The starting design here is a 70-residue minibinder against an acyl-CoA thioesterase from Gemmatimonadota; the target sequence may be just one domain of the enzyme. None of this is measured: the structures, and every call on better or worse binding, come from a computational model judging predicted interfaces.

Target sequence: MSEKVKNDKGESDSGFRFWHSVPVRFRDVDVAGHVHHADALIYFEEARWAYWEHVVGDSQTAELPYVLAECSVRWHSRVFWPQTVSVGVRVSRIGRKHFELQYEVRGENGDKLQSGSTVQVMYDYSVGASSLMPVDLRRTLEAFDGPFE
Starting design: NARAYELGEELALQLLRQNPGLEQILENDPDLVPRIQIEVLDVSRDGDIETYSIKVRLSIITRAEAAAAN

A model of the two together, with the target as the first chain:
């Protein structure tokens, strides 16, 4: 029986196998000492780039072949400065032309602070249109976080 | 909820900033325009913690589609 049947890569109770450390910056906080809510997307973005480099291994990380078409964010607890948060990233589903990432931001004590998702639609900028998920990319993502339905 | 919608607008701006290739898409086809949709899914308060669940979707649609949506 392969590990793909379980959908769990054995990393944590949350089902995230990849985690990236993101330091909260002093500029991230408002006068009340809490991280601005929209900064969640910045933490997601930094972790998404790290996930891509780790799982896909592209030599040019600035050349991402997609449009970021959707985000969803849920705030569970406030984020304080100073600290370093841990951001889990995983692929949750893959379609013909898109894939969904899920995120979980945890504080230093393990508390869930933020969670959410983004949808990336494959895009060929030389043609100016959405494109099919490349077979090699699909296979790579499935090997790391799959299987998917 | 006015505060949740303002947060949705801030998320939308950040989503746009995370799409550096968007300008090229729109320049390459003048019939295309971006559309932002904000959906507040869940708003609650537990003590001094406010919990929001907000979705933002960026679509690239035609000018005809945009006009029909008005």
């Amino acid at each position: 029986m392969s590990e793909k049947v379980k959908n769990d890569k054995g990393e944590s109770d949350s089902g995230f196998r990849f985690w990236h450390s993101v330091p909260v910056r002093f500029r991230d906080v408002d006068v009340a000492g809490h991280v601005h809510h929209a900064d969640a997307l910045i933490y997601f973005e930094e972790a998404r780039w790290a996930y891509w480099e780790h799982v896909v291994g592209d030599s040019q990380t600035a050349e991402l072949p997609y449009v970021l078409a959707e985000c969803s964010v849920r705030w569970h607890s406030r984020v304080f400065w100073p600290q370093t948060v841990s951001v889990g990233v995983r692929v949750s589903r893959i379609g013909r032309k898109h894939f969904e990432l899920q995120y979980e931001v945890r504080g230093e004590n393990g508390d869930k602070l933020q969670s959410g998702s983004t949808v990336q639609v494959m895009y060929d900028y030389s043609v100016g249109a959405s494109s099919l998920m490349p077979v090699d990319l699909r296979r790579t993502l499935e090997a790391f976080d799959g299987p998917f339905e | 909820n006015a505060r949740a919608y303002e947060l949705g607008e801030e998320l939308a701006l950040q989503l746009l900033r995370q799409n550096p290739g968007l300008e090229q898409i729109l320049e390459n086809d003048p019939d295309l325009v971006p559309r932002i949709q904000i959906e507040v899914l869940d708003v609650s308060r537990d003590g001094d913690i406010e919990t929001y669940s907000i979705k933002v979707r960026l679509s690239i649609i035609t000018r005809a589609e945009a006009a029909a949506a008005n």

The binder sits on the target in two ways. Its second strand (Tyr52 to Leu58) pairs with the target strand running from Ala69 to Trp75, with backbone hydrogen bonds from Tyr52, Ile54, Val56 and Leu58. Its first helix lays Leu7, Leu11, Gln14, Leu15 and Gln18 over a target helix (His37 to Arg48) and the neighbouring strand. Around that core, the binder's Asp42 pairs with target Arg74, Arg57 pairs with target Glu70, Asn19 hydrogen-bonds to the backbone of target Leu68, and Ile25 rests against target Tyr123 and Tyr125. This design is the first baseline, and each variant below is compared with the best design at that point.

The first variant is Q24W, on the binder's second helix, and it is expected to make little difference, so the baseline stays. Gln24 lies against the target's Tyr125, and Trp24 does the same. A backbone hydrogen bond from the binder's Asp48 to target Arg78 disappears. The larger aromatic ring finds no new partner, which probably explains the flat result.

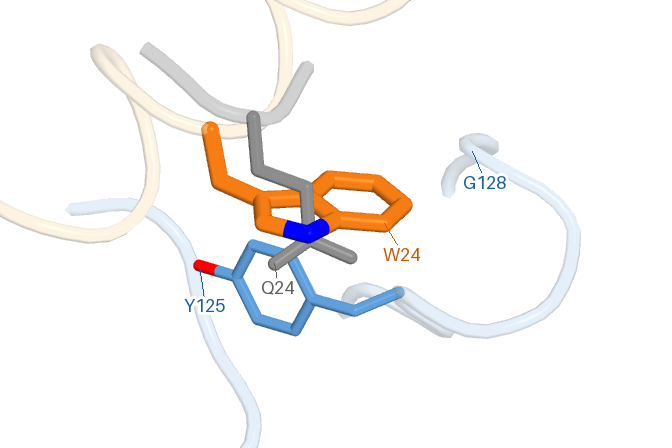
Close-up of Q24W with target residues Tyr125 and Gly128; the old side chain is gray, the new one orange and the target blue. Here and below, any dashes link polar atoms that lie close in one sampled model; the text counts only contacts that most of the models share.

Next comes L7E/K55L, one mutation on the first helix and one on the second strand. The pair is expected to hurt, and the baseline stays. Leu7 covers the target's His37 and Trp75; Glu7 hydrogen-bonds to His37 but no longer reaches Trp75. Lys55 lies along target Glu70, and Leu55 still touches it, without a charge to offer. Tyr52 also loses its backbone pairing with Trp75. Both swaps look like poor matches of polarity, but the pair can't say which matters more.

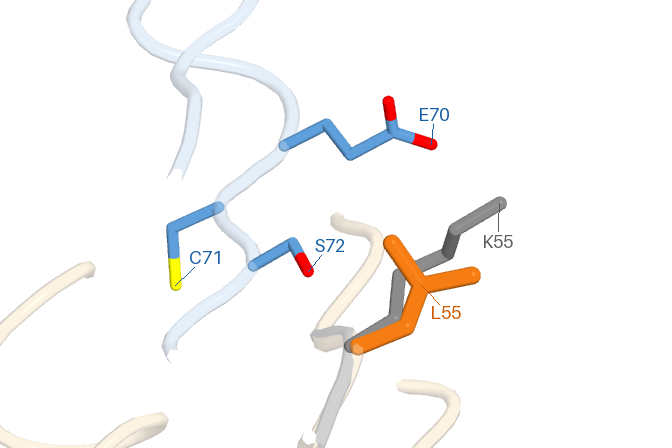
Close-up of K55L, with target residues Glu70, Cys71 and Ser72.

S53E changes a small polar residue on the second strand, and it is expected to help. It becomes the new baseline. Ser53 only rests against the target's Arg74, while Glu53 keeps that contact and adds a salt bridge to it. The backbone hydrogen bond from the binder's Asp48 to Arg78 is lost along the way. Opposite charges meeting at Arg74 are the likely reason for the gain.

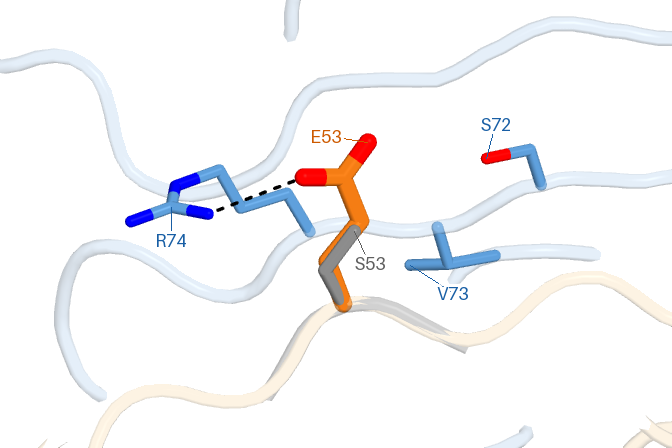
Close-up of S53E, with target residues Ser72, Val73 and Arg74.

With Glu53 in place, Y52I swaps an aromatic residue for a branched aliphatic one next door. It is expected to be neutral, and the baseline stays. Tyr52 pairs with the backbone of the target's Trp75 and lies against its side chain; Ile52 does both as well. The spot seems to accept either kind of greasy surface.

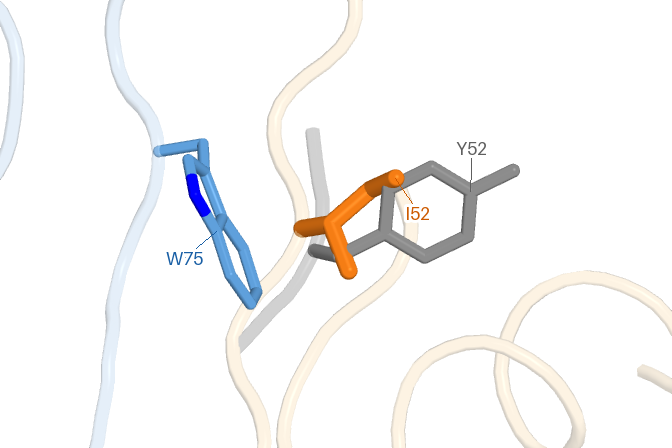
Close-up of Y52I, with target residue Trp75.

L22W, on the second helix, is expected to hurt, so it is dropped. Leu22 has no steady contact with the target. Trp22 gains two: it lies against Val67, and its side chain hydrogen-bonds to the backbone of Leu68. Meanwhile the binder's Gln18 lets go of Leu68, and Leu58 lets go of Ala69. New contacts alone don't make a better design, and the bulk of Trp may be disturbing neighbours that were already well placed.

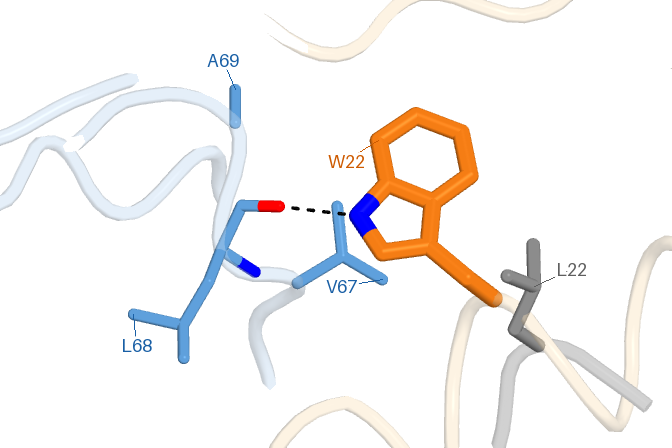
Close-up of L22W, with target residues Val67, Leu68 and Ala69.

E10T/L58H joins a first-helix mutation to one near the end of the second strand. Together they are expected to hurt, and the baseline stays. Glu10 has only a marginal contact with the target's Ala38, which Thr10 makes more firmly. Leu58 pairs with the backbone of target Ala69 and covers its side chain; His58 keeps the pairing but loses the cover. Replacing an oily side chain with a polar one beside Ala69 is a plausible cause, though the two mutations weren't separated.

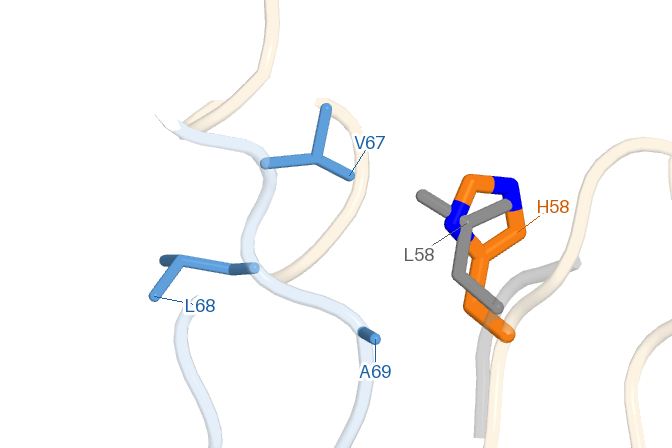
Close-up of L58H, with target residues Val67, Leu68 and Ala69.

Q14E puts a negative charge on the first helix, and it is expected to change little. The baseline stays. Both Gln14 and Glu14 lie against the target's Leu41 and Ile42, but Glu14 also comes close to target Glu45, which carries the same charge. At the same time, the binder's Arg17 picks up a salt bridge with Glu45. One effect may offset the other.

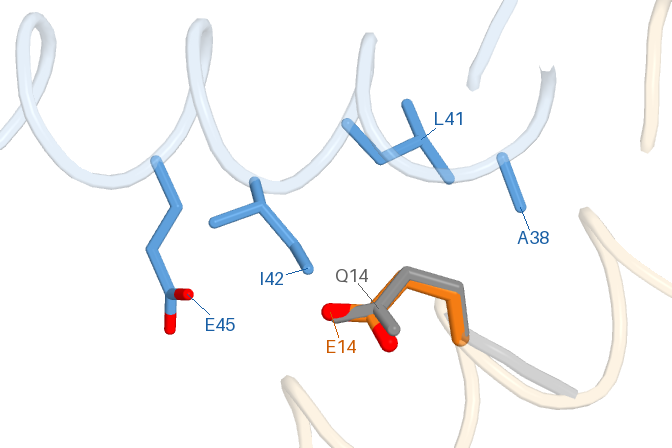
Close-up of Q14E, with target residues Ala38, Leu41, Ile42 and Glu45.

L11M/Q18E changes two first-helix residues, and the pair is expected to hurt; neither is kept. Met11 holds on to the target's Leu41, Val73 and Trp75 but loses Ala38. Gln18 hydrogen-bonds through its side chain to the backbone of Leu41 and also to Arg48, while resting on Leu41, Glu45 and Leu68. Glu18 turns the Arg48 contact into a salt bridge, yet it gives up Leu41 and sits near the like-charged Glu45. That repulsion could outweigh the salt bridge, although Met11 may share the blame.

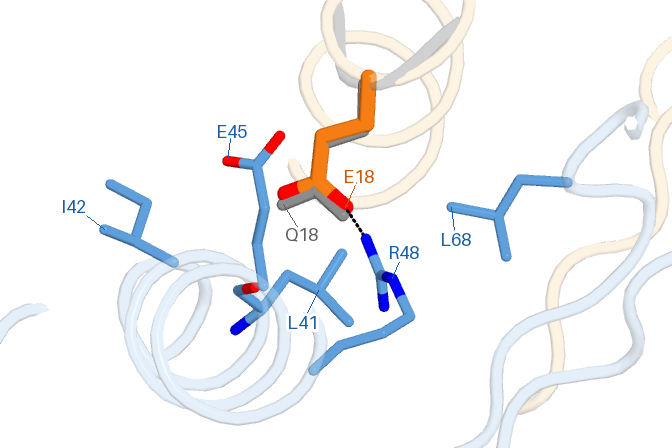
Close-up of Q18E, with target residues Leu41, Ile42, Glu45, Arg48 and Leu68.

Q18Y/E53V returns to position 18 and also replaces the Glu53 of the baseline. This variant is expected to hurt, and the baseline stays. Tyr18 touches the target's Ile42 and Glu45 but makes none of Gln18's hydrogen bonds. Val53 still rests on Arg74 but can't form the salt bridge, and the binder's Asp42 loses its own salt bridge to Arg74 too. Lost polar and charged contacts fit the result, with no way to divide it between the two mutations.

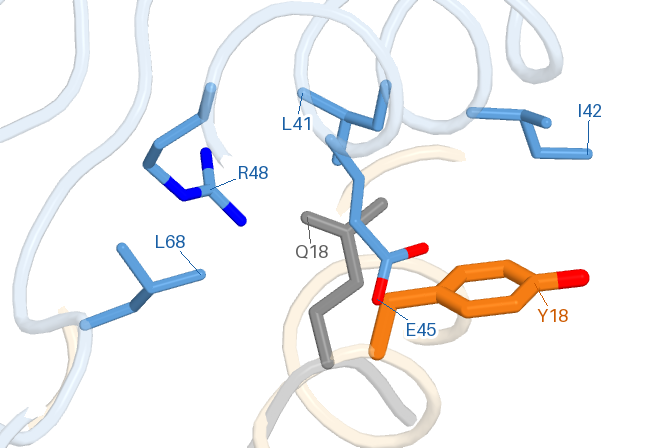
Close-up of Q18Y, with target residues Leu41, Ile42, Glu45, Arg48 and Leu68.

I54R places a long, charged side chain in the middle of the second strand. It is expected to hurt badly, so the baseline stays. Ile54 and Arg54 both pair with the backbone of the target's Val73 and both touch Trp75. Elsewhere, the binder's Glu53 gains a hydrogen bond to Ser72, while Asp42 loses its salt bridge with Arg74. The contact list looks too mild for so large a drop; a charge where an oily residue belongs is the likeliest reason.

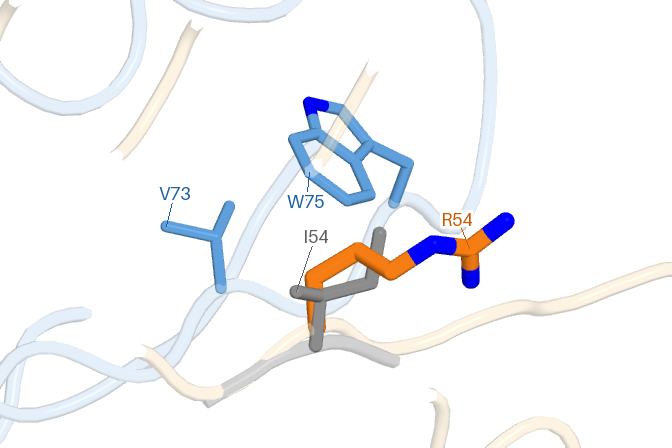
Close-up of I54R, with target residues Val73 and Trp75.

T51K, at the start of the same strand, is expected to be neutral, and it isn't carried forward. Thr51 rests against the target's Arg74. Lys51 moves over to His76, touching it and hydrogen-bonding to its backbone through the side chain. One modest contact seems to have been traded for another at the rim.

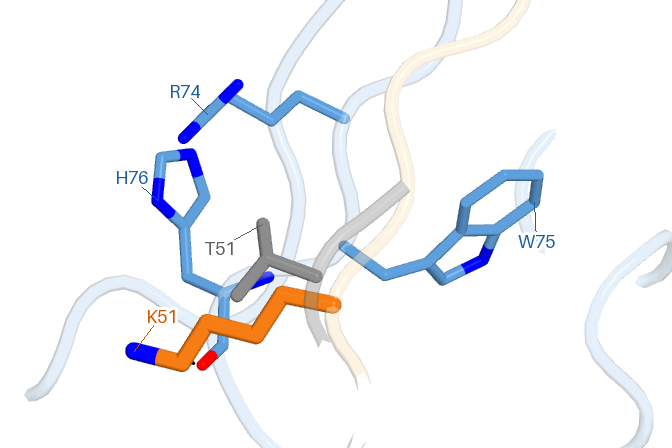
Close-up of T51K, with target residues Arg74, Trp75 and His76.

L11F/R57K combines a larger first-helix residue with a swap of one positive charge for another on the strand. The pair is expected to hurt badly, and the baseline stays. Phe11 keeps all of Leu11's contacts (Ala38, Leu41, Val73 and Trp75 on the target) and adds His37. Lys57 still touches target Glu70 but loses Arg57's salt bridge. The binder's Leu15 also comes away from Cys71, and Lys55 from Glu70. The ring may be too bulky for its place, but the lost salt bridge could matter as much.

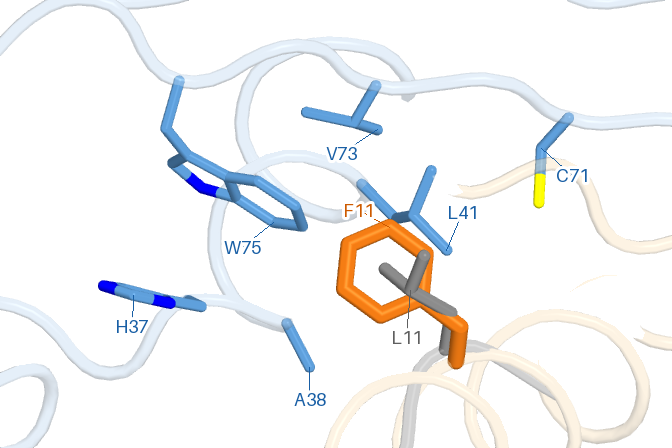
Close-up of L11F, with target residues His37, Ala38, Leu41, Cys71, Val73 and Trp75.

N19A/I25S trims two side chains, one in the loop after the first helix and one on the second helix. It is expected to hurt badly, and the baseline stays. Asn19 hydrogen-bonds to the backbone of the target's Leu68 and rests on it; Ala19 has no steady contact. Ile25 covers target Tyr123 and Tyr125; Ser25 reaches neither. Both anchors vanish at once, which fits a large loss but leaves their separate shares unknown.

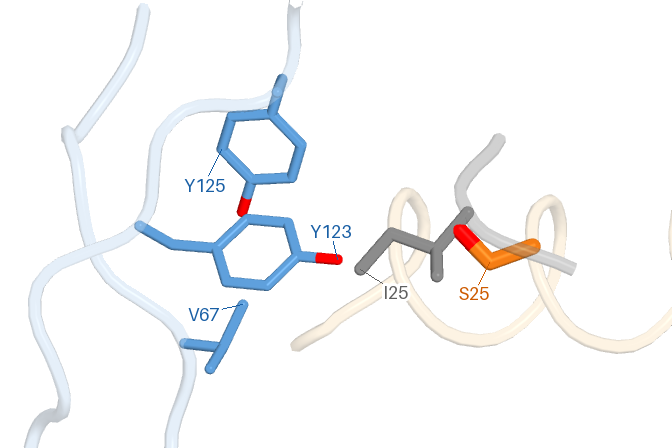
Close-up of I25S, with target residues Val67, Tyr123 and Tyr125.

L15F/I54V adds bulk on the first helix and removes a little from the strand. It is expected to hurt, so neither mutation is kept. Phe15 holds the target's Leu68 and Cys71 and spreads onto Ala69 and Glu70. Val54 keeps both the backbone pairing with Val73 and the contact with Trp75. However, the binder's Gln18 loses Leu68 and Ile25 loses Tyr125. The larger ring may be crowding its neighbours, though this pair can't prove it.

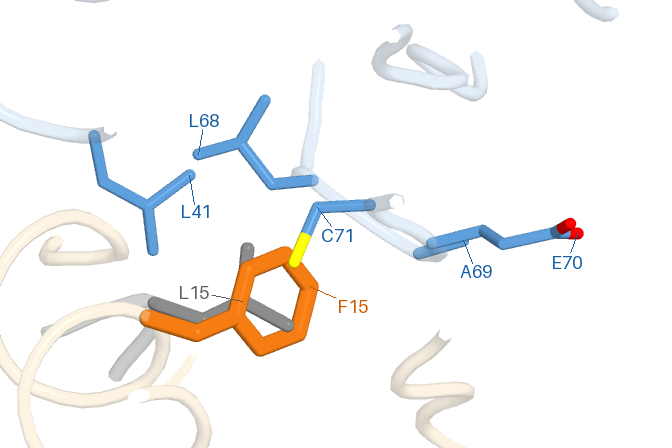
Close-up of L15F, with target residues Leu41, Leu68, Ala69, Glu70 and Cys71.

L7I/T51I brings a branched aliphatic residue to both positions. The pair is expected to help, and it becomes the new baseline. Ile7 covers the target's His37 and Trp75 just as Leu7 does. Ile51 only grazes Arg74, Trp75 and His76, where Thr51 rests on Arg74. The contacts don't explain the gain, and nothing here shows which mutation brings it.

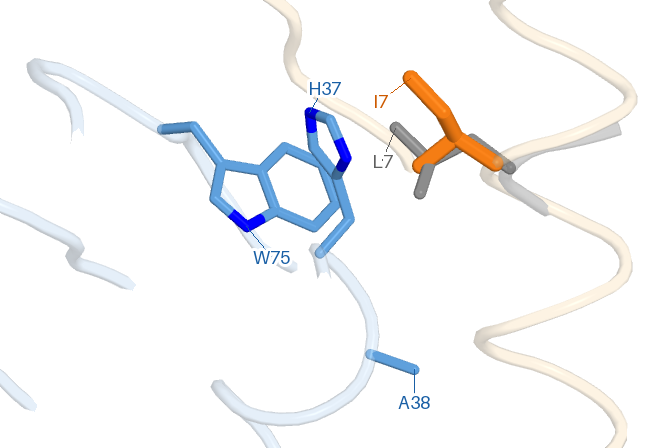
Close-up of L7I, with target residues His37, Ala38 and Trp75.

N1S/I49T, tried on that baseline, is expected to make no real difference, and the baseline stays. Neither Asn1 nor Ile49 has a steady contact with the target, and neither do Ser1 and Thr49. With no interface contact to alter, a flat result is unsurprising.

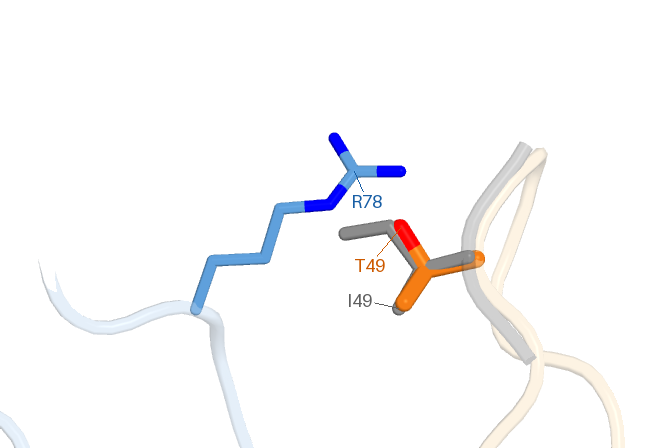
Close-up of I49T, with target residue Arg78.

The best design overall is therefore the start plus S53E, L7I and T51I, and the model is confident in its predicted interface.

Final design: NARAYEIGEELALQLLRQNPGLEQILENDPDLVPRIQIEVLDVSRDGDIEIYEIKVRLSIITRAEAAAAN

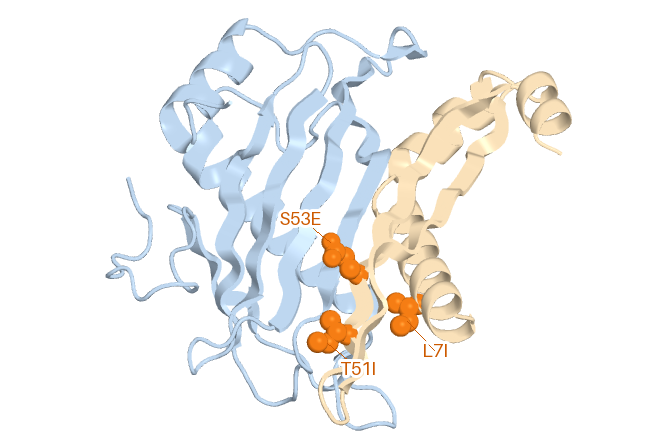
The whole final complex, with the target pale blue, the binder pale orange, and the side chains that differ from the start shown as orange spheres.

So what does this target want from a binder? The predictions favor a strand that pairs with Ala69 to Trp75 of the target and keeps an oily residue at position 54, since Arg there is clearly bad. Leu58 probably belongs in the same group. Facing the target's Arg74, a negative charge at position 53 is the best-supported choice, because S53E helps by itself. Keeping Arg57 opposite Glu70 looks sensible, with less certainty.

On the first helix, aliphatic residues suit positions 7, 11 and 15: Leu or Ile at 7, and Leu at the other two, where the Met and Phe swaps did poorly, but only in company. Gln18 is worth keeping, as both replacements came in losing pairs. Asn19 and Ile25 look like anchors, though they were only removed together. Positions 14, 24 and 52 tolerate the single changes tried. The things to avoid are charge in the oily centre, extra bulk that costs neighbouring contacts (as Trp22 seems to), and counting new contacts as proof of better binding.